# Shaping a minibinder against a ubiquitin-like protease family protein

The target is a ubiquitin-like protease family profile domain-containing protein from Nephilidae.

Target sequence: MFASQISKILSKEAPRDFLGVYPADQIPKIKKRAAIVVNTDPHDKEGSHWLAMYIQEEKTIELFDSYGLPPSVYEPHISQYAKLFPNVISNEISLQSLSSNVCGQYCVLYLLKR

Starting binder: SPNMTTLDFLYQIVEILKRDIAITIRDLKELGNRDGRLRRVLQMRLAFLQQILADLKVFRVADKAEVAADAQNQ

The predicted pose of the binder on its target:
């Protein structure tokens, strides 16, 4: 799933909270309730995996990963971004095998259900 | 100009969920009674995936799953 497809669906179906799709190294500092999708690769790489983030002001970040891996695996950018928040909530249940083909779809689903 | 509509996405995610459910059921069957920790992890995954699929059918996906089934018979 491409960044443009993710953005198109979420901008249409979740316009109140959805802010955008970002590479790992260009995630904006967010001080409000927001939903974003991020690549685990920085802007200067091809992109490999999508994560969903739901931010509740400056207090809580919810990270969703269809692989079920802890945020600390995604160094340096994702792990450092999560540390900006006093409360970090992440899923521990893997929903898929380690195929990258469906991670974008799971991210979109997570944010639409949220 | 290949655009993915919300309808296309909903059809796609339902099929992905069914596939991952089927894989999880197969893995549980192959595991049998061995490795109780892994068995519990797979049971939790199965329950979580099944709940997501059920929730989607309650919202807007039930009609789309039926439409997709009809389209597949062509």
């Amino acid at each position: 799933m491409f960044a443009s497809q993710i953005s198109k669906i979420l901008s249409k179906e979740a316009p109140r909270d959805f802010l955008g799709v970002y590479p790992a190294d260009q995630i904006p500092k967010i001080k409000k309730r927001a939903a974003i999708v991020v690549n685990t690769d920085p802007h200067d790489k091809e992109g490999s995996h999508w994560l969903a983030m739901y931010i509740q002001e400056e207090k809580t970040i919810e990270l969703f990963d269809s692989y079920g891996l802890p945020p600390s695996v995604y160094e340096p950018h994702i792990s450092q971004y999560a540390k900006l928040f006093p409360n970090v909530i992440s899923n521990e249940i893997s929903l898929q095998s380690l195929s990258s083909n469906v991670c974008g779809q799971y991210c979109v689903l997570y944010l639409l259900k949220r | 100009s290949p655009n993915m509509t919300t309808l296309d996405f909903l059809y796609q995610i339902v099929e992905i969920l069914k596939r991952d459910i089927a894989i999880t059921i197969r893995d549980l069957k192959e595991l049998g009674n061995r490795d109780g920790r892994l068995r519990r992890v797979l049971q939790m995954r199965l329950a979580f995936l099944q709940q997501i699929l059920a929730d989607l059918k309650v919202f807007r996906v039930a009609d789309k799953a039926e439409v997709a089934a009809d389209a597949q018979n062509q």

Nothing here has been measured: every structure and every effect on binding is a model's prediction.

## The first helix and the target's helical face

Judged against the starting design, changing binder phenylalanine 9 to isoleucine is predicted to diminish binding. The ring lies among target Met1, Ile9, Gln105, Val108, Leu109 and Leu112, and the mutant cannot be placed reliably. A smaller, branched side chain probably underfills this largely hydrophobic site.

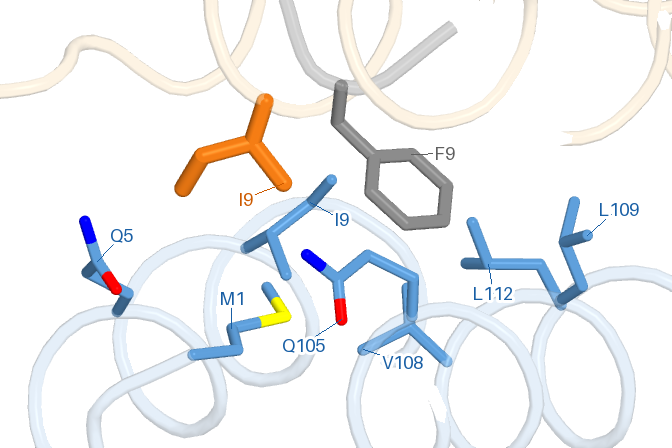
Phenylalanine 9 (gray) to isoleucine (orange), with target residues including Ile9, Val108, Leu109 and Leu112 in blue. In every panel, a dashed line is a polar contact in that particular model; the text follows the consensus of the predictions, so the two can differ.

## The second helix and the target's charges

From what the model says, arginine 60 to leucine likely weakens binding. Binder Arg60 has no consistent partner on the target, and the mutant's placement is uncertain, so the contacts do not explain the loss.

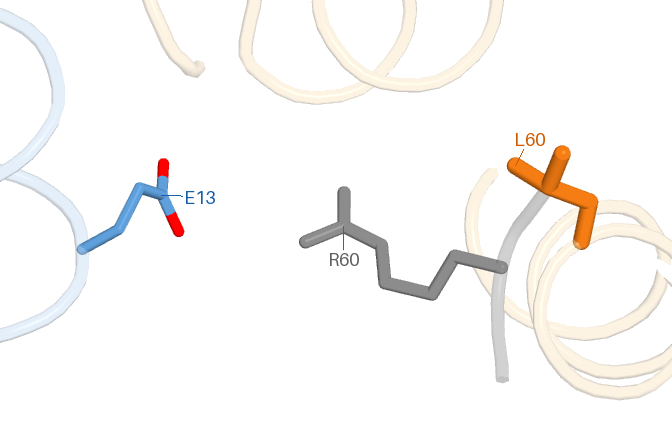
Arginine 60 to leucine, shown with target Glu13.

The sequence containing aspartate 63 to lysine is predicted to bind more tightly and becomes the running best. Binder Asp63 makes no lasting contact, whereas lysine forms a salt bridge with target Glu13, the likely source of the gain. Hydrogen bonds also appear from the binder's Ser1 backbone to target Gln5 and from binder Arg19 to target Ser100.

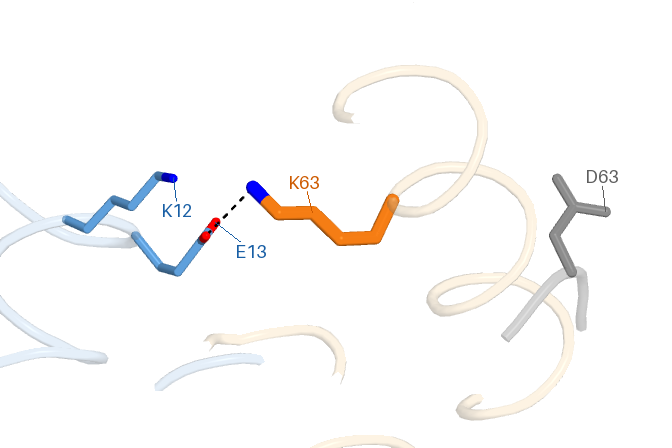
Aspartate 63 to lysine near target Lys12 and Glu13, with the old binder laid onto the new pose.

With isoleucine 52 to aspartate, the modelled grip is far tighter, and the edit is kept. Isoleucine only grazes target Leu95 and Leu109; aspartate rests against Leu109 and pairs with target Lys113, suggesting that matching this charge matters more than a loose hydrophobic contact. Binder Leu17, Phe48 and Asp55 also gain packing, although the Arg19 hydrogen bond goes.

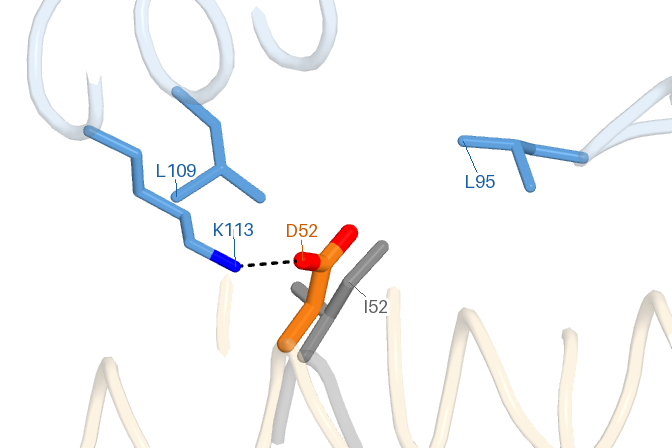
Isoleucine 52 to aspartate, with target Leu95, Leu109 and Lys113.

## The N-terminal loop and first helix

Against the running best, methionine 4 to isoleucine confers essentially no change in predicted binding, so methionine stays. Both side chains cover target Ile9, and isoleucine's added contact with target Gln5 brings no evident benefit.

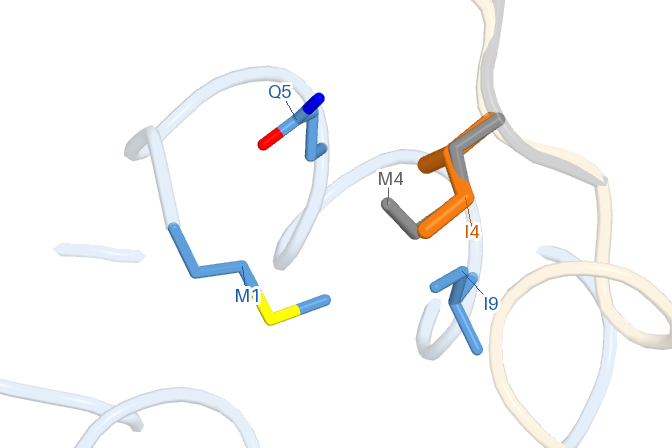
Methionine 4 to isoleucine, with target Met1, Gln5 and Ile9.

According to the model, isoleucine 13 to tyrosine likely diminishes binding sharply. Binder Ile13 sits against target Gln105 and Leu109, and the mutant finds no dependable binding arrangement. The rigid aromatic ring may be too bulky for the space between the helices.

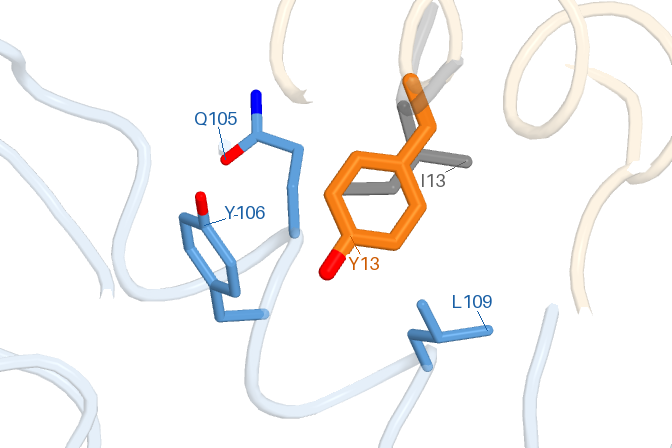
Isoleucine 13 to tyrosine, with target Gln105, Tyr106 and Leu109.

The sequence containing threonine 6 to arginine is expected to bind far more loosely. Binder Thr6 both touches and hydrogen-bonds to target Glu13, while the mutant complex is poorly defined. Arginine could pair with glutamate in principle, but is probably too long for such close quarters.

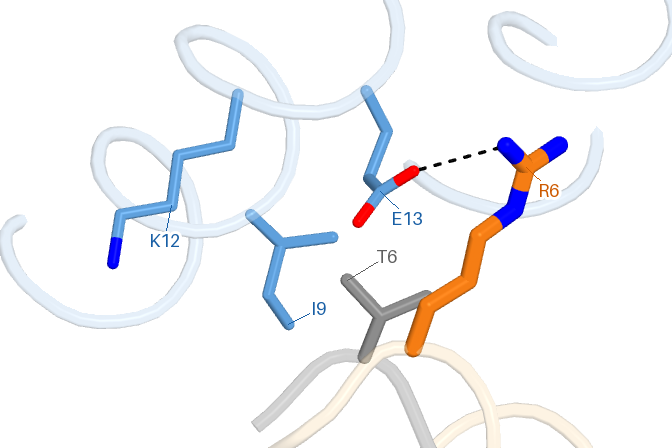
Threonine 6 to arginine, with target Ile9, Lys12 and Glu13.

After glutamine 12 to asparagine, the computed grip is about as tight as before, and glutamine is retained. The shorter amide keeps the hydrogen bond to target Gln105 but loses the packing against it, which therefore seems dispensable.

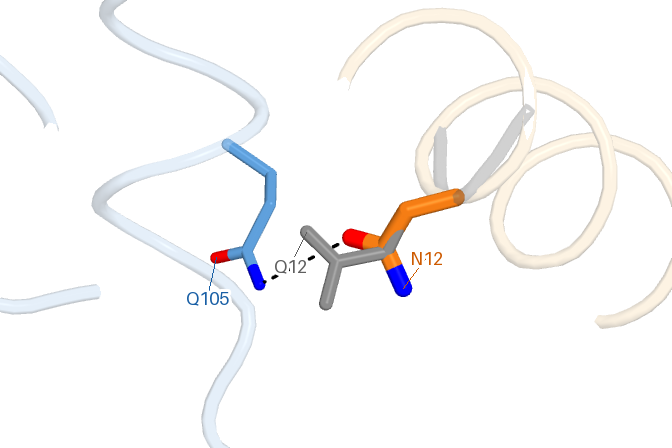
Glutamine 12 to asparagine, beside target Gln105.

Compared with the running best, serine 1 to glutamine leaves predicted binding much the same and is not carried forward. Either residue hydrogen-bonds to target Gln5 through its backbone, which would explain why the side chain matters little.

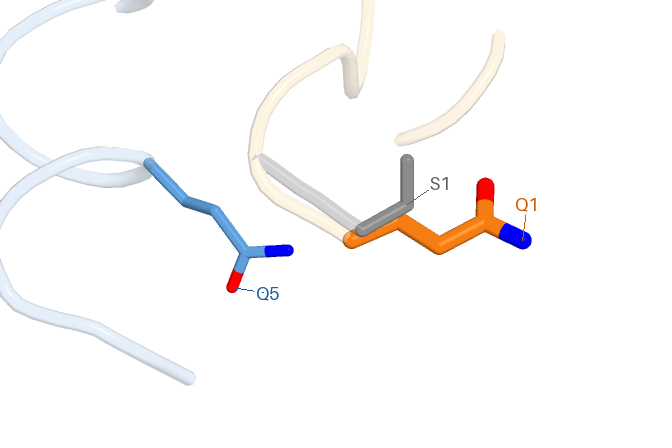
Serine 1 to glutamine, beside target Gln5.

## Around the target's Tyr106 and Glu13

From the model, aspartate 20 to glutamate together with lysine 63 to glutamate likely weakens binding greatly. Binder Glu20 trades the hydrogen bond to target Tyr106 for packing on target Gln96 and hydrogen bonds to target Ser97 and Ser100. Binder Glu63 gains a salt bridge to target Lys12, but now faces Glu13 with a like charge, and binder Leu17 leaves target Leu109. Both the repulsion and the lost tyrosine bond are plausible causes, and this mutant cannot separate them.

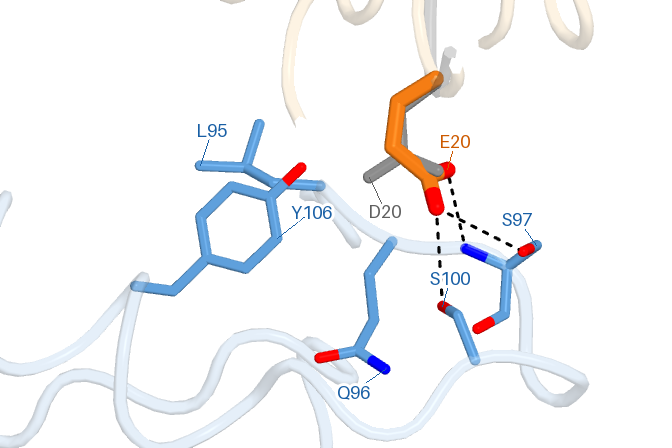
Aspartate 20 to glutamate, with target Gln96, Ser97, Ser100 and Tyr106.

The sequence with aspartate 20 to valine is predicted to bind far more loosely. Valine cannot hydrogen-bond to target Tyr106 and merely brushes it and Leu95. Binder Arg45, Phe48 and Leu49 lose packing on target Ser94, Ile93 and Tyr106, respectively, so Asp20 may help seat both binder helices.

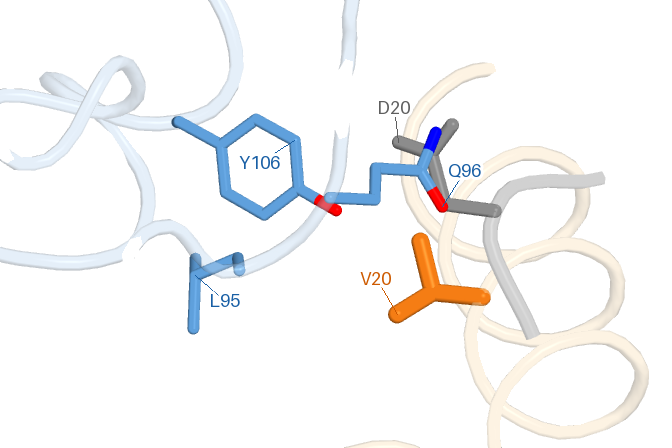
Aspartate 20 to valine, with target Leu95, Gln96 and Tyr106.

## Along the second helix

With aspartate 52 to tyrosine, the predicted grip is looser, so aspartate stays. The ring lies against target Leu95, Leu109 and Lys113, but this broader packing apparently cannot replace the salt bridge. Binder Glu66 also comes close to the like charge of target Glu13.

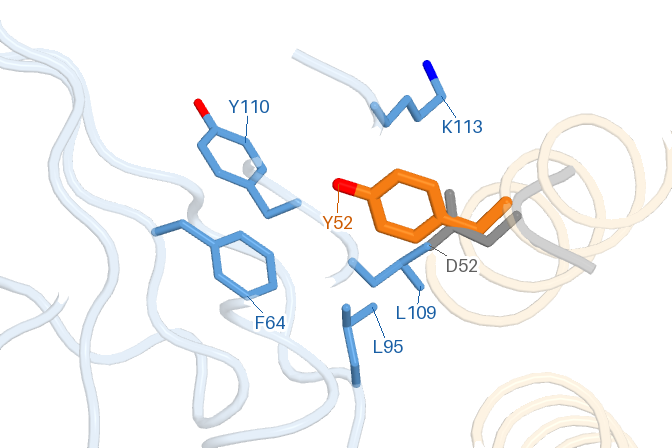
Aspartate 52 to tyrosine, with target residues including Leu95, Leu109 and Lys113.

Judged against the running best, phenylalanine 59 to methionine confers improved binding in the model and is carried forward. The ring only skims target Glu13, whereas methionine reaches target Leu112. A flexible hydrophobic chain seems to fit better here, even though binder Leu17 loses contact with target Leu109.

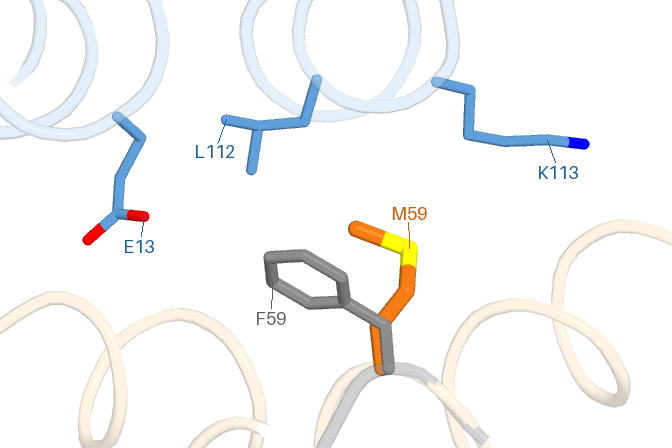
Phenylalanine 59 to methionine, with target Glu13, Leu112 and Lys113.

The model says that phenylalanine 48 to isoleucine plus leucine 56 to alanine likely enhances binding, and both join the running best. Binder Ile48 keeps the ring's contacts with target Ile93 and Leu95, while Ala56, like the leucine, scarcely reaches target Leu109. Elsewhere, binder Met59 adds packing on target Leu109 and Lys113, and binder Gln12 on target Gln105. Smaller side chains may let the helices settle closer, but neither edit can take the credit alone.

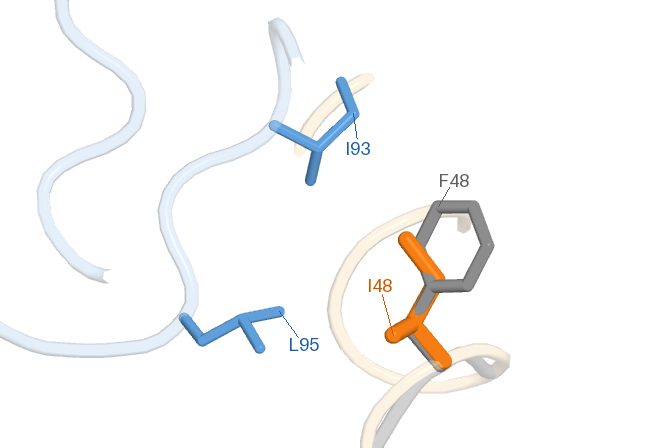
Phenylalanine 48 to isoleucine, with target Ile93 and Leu95.

## The central contacts and flanking loops

The sequence containing isoleucine 13 to threonine and arginine 45 to methionine is predicted to bind much more loosely. Binder Thr13 hardly reaches target Gln105 and Leu109, and binder Gln12 loses its packing. Binder Met45 lies against target Ile93 and Ser94, giving up arginine's contact with Leu95 and its hydrogen bond to the Ser94 backbone. Either edit, or both, could be responsible.

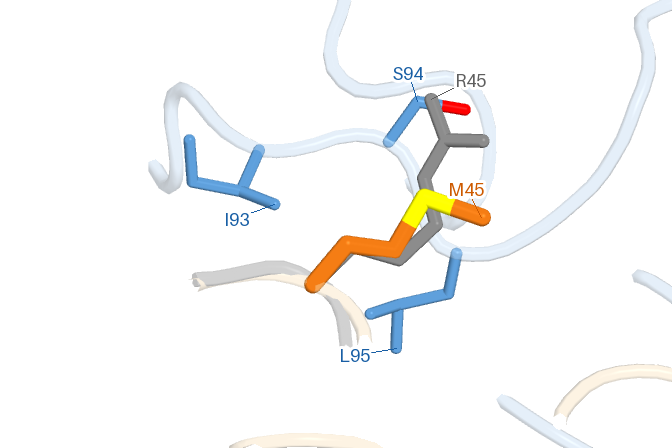
Arginine 45 to methionine, with target Ile93, Ser94 and Leu95.

For isoleucine 13 to methionine, the modelled grip is neither clearly tighter nor looser, and isoleucine stays. Methionine keeps the contacts with target Gln105 and Leu109 and adds Tyr106, while binder Gln12 stops packing on Gln105. The site seems to accept a flexible hydrophobic chain more readily than tyrosine's ring.

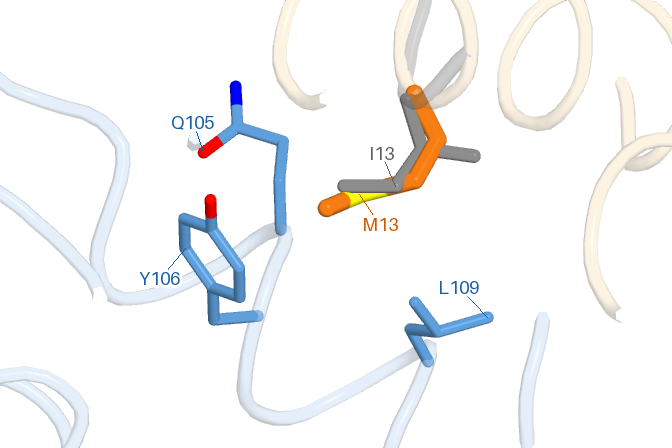
Isoleucine 13 to methionine, with target Gln105, Tyr106 and Leu109.

Against the running best, threonine 5 to tryptophan with aspartate 20 to valine greatly diminishes predicted binding. Beforehand, binder Thr5 just brushes target Ile9 and binder Asp20 hydrogen-bonds to target Tyr106; the mutant has no trustworthy placement. The valine edit is very costly alone in the earlier mutant and may suffice here, leaving tryptophan's effect unknown.

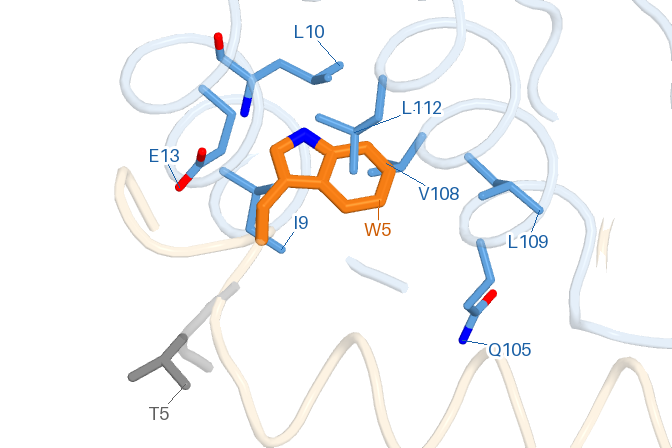
Threonine 5 to tryptophan, with the mutant laid onto the earlier design's pose near target Ile9, Leu10 and Glu13.

## What the target wants

The best design overall is predicted to bind far better than the start. It carries phenylalanine 48 to isoleucine, isoleucine 52 to aspartate, leucine 56 to alanine, phenylalanine 59 to methionine and aspartate 63 to lysine.

Final binder: SPNMTTLDFLYQIVEILKRDIAITIRDLKELGNRDGRLRRVLQMRLAILQQDLADAKVMRVAKKAEVAADAQNQ

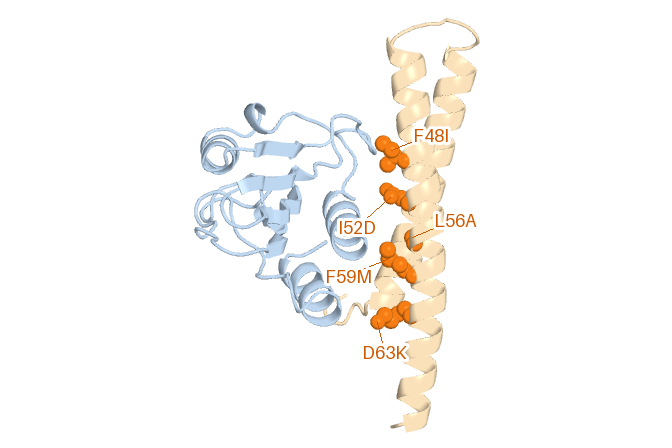
The whole final complex, with the target pale blue, the binder pale orange and side chains that differ from the start as orange spheres.

The predictions favor a closely fitted hydrophobic core: binder Phe9 among target Ile9, Val108, Leu109 and Leu112, isoleucine or methionine at binder position 13, and methionine at 59. Binder Ile48 covers target Ile93 and Leu95, and is favored in combination with a small Ala56.

Around that core, they favor matched polar partners: binder Asp52 with target Lys113, binder Lys63 and Thr6 with target Glu13, and binder Asp20 with target Tyr106. Binder Arg45, bonded to the target's Ser94 backbone, may also matter, though it is never edited alone. Binder positions 1, 4 and 12 tolerate the substitutions tried.

In the binder, the predictions argue against shrinking Phe9, putting a bulky ring at 13 or a long side chain at 6, and exchanging Asp20 or Asp52 for a more hydrophobic residue. They also disfavor leucine at 60, and suggest keeping negative charge at 63 away from target Glu13.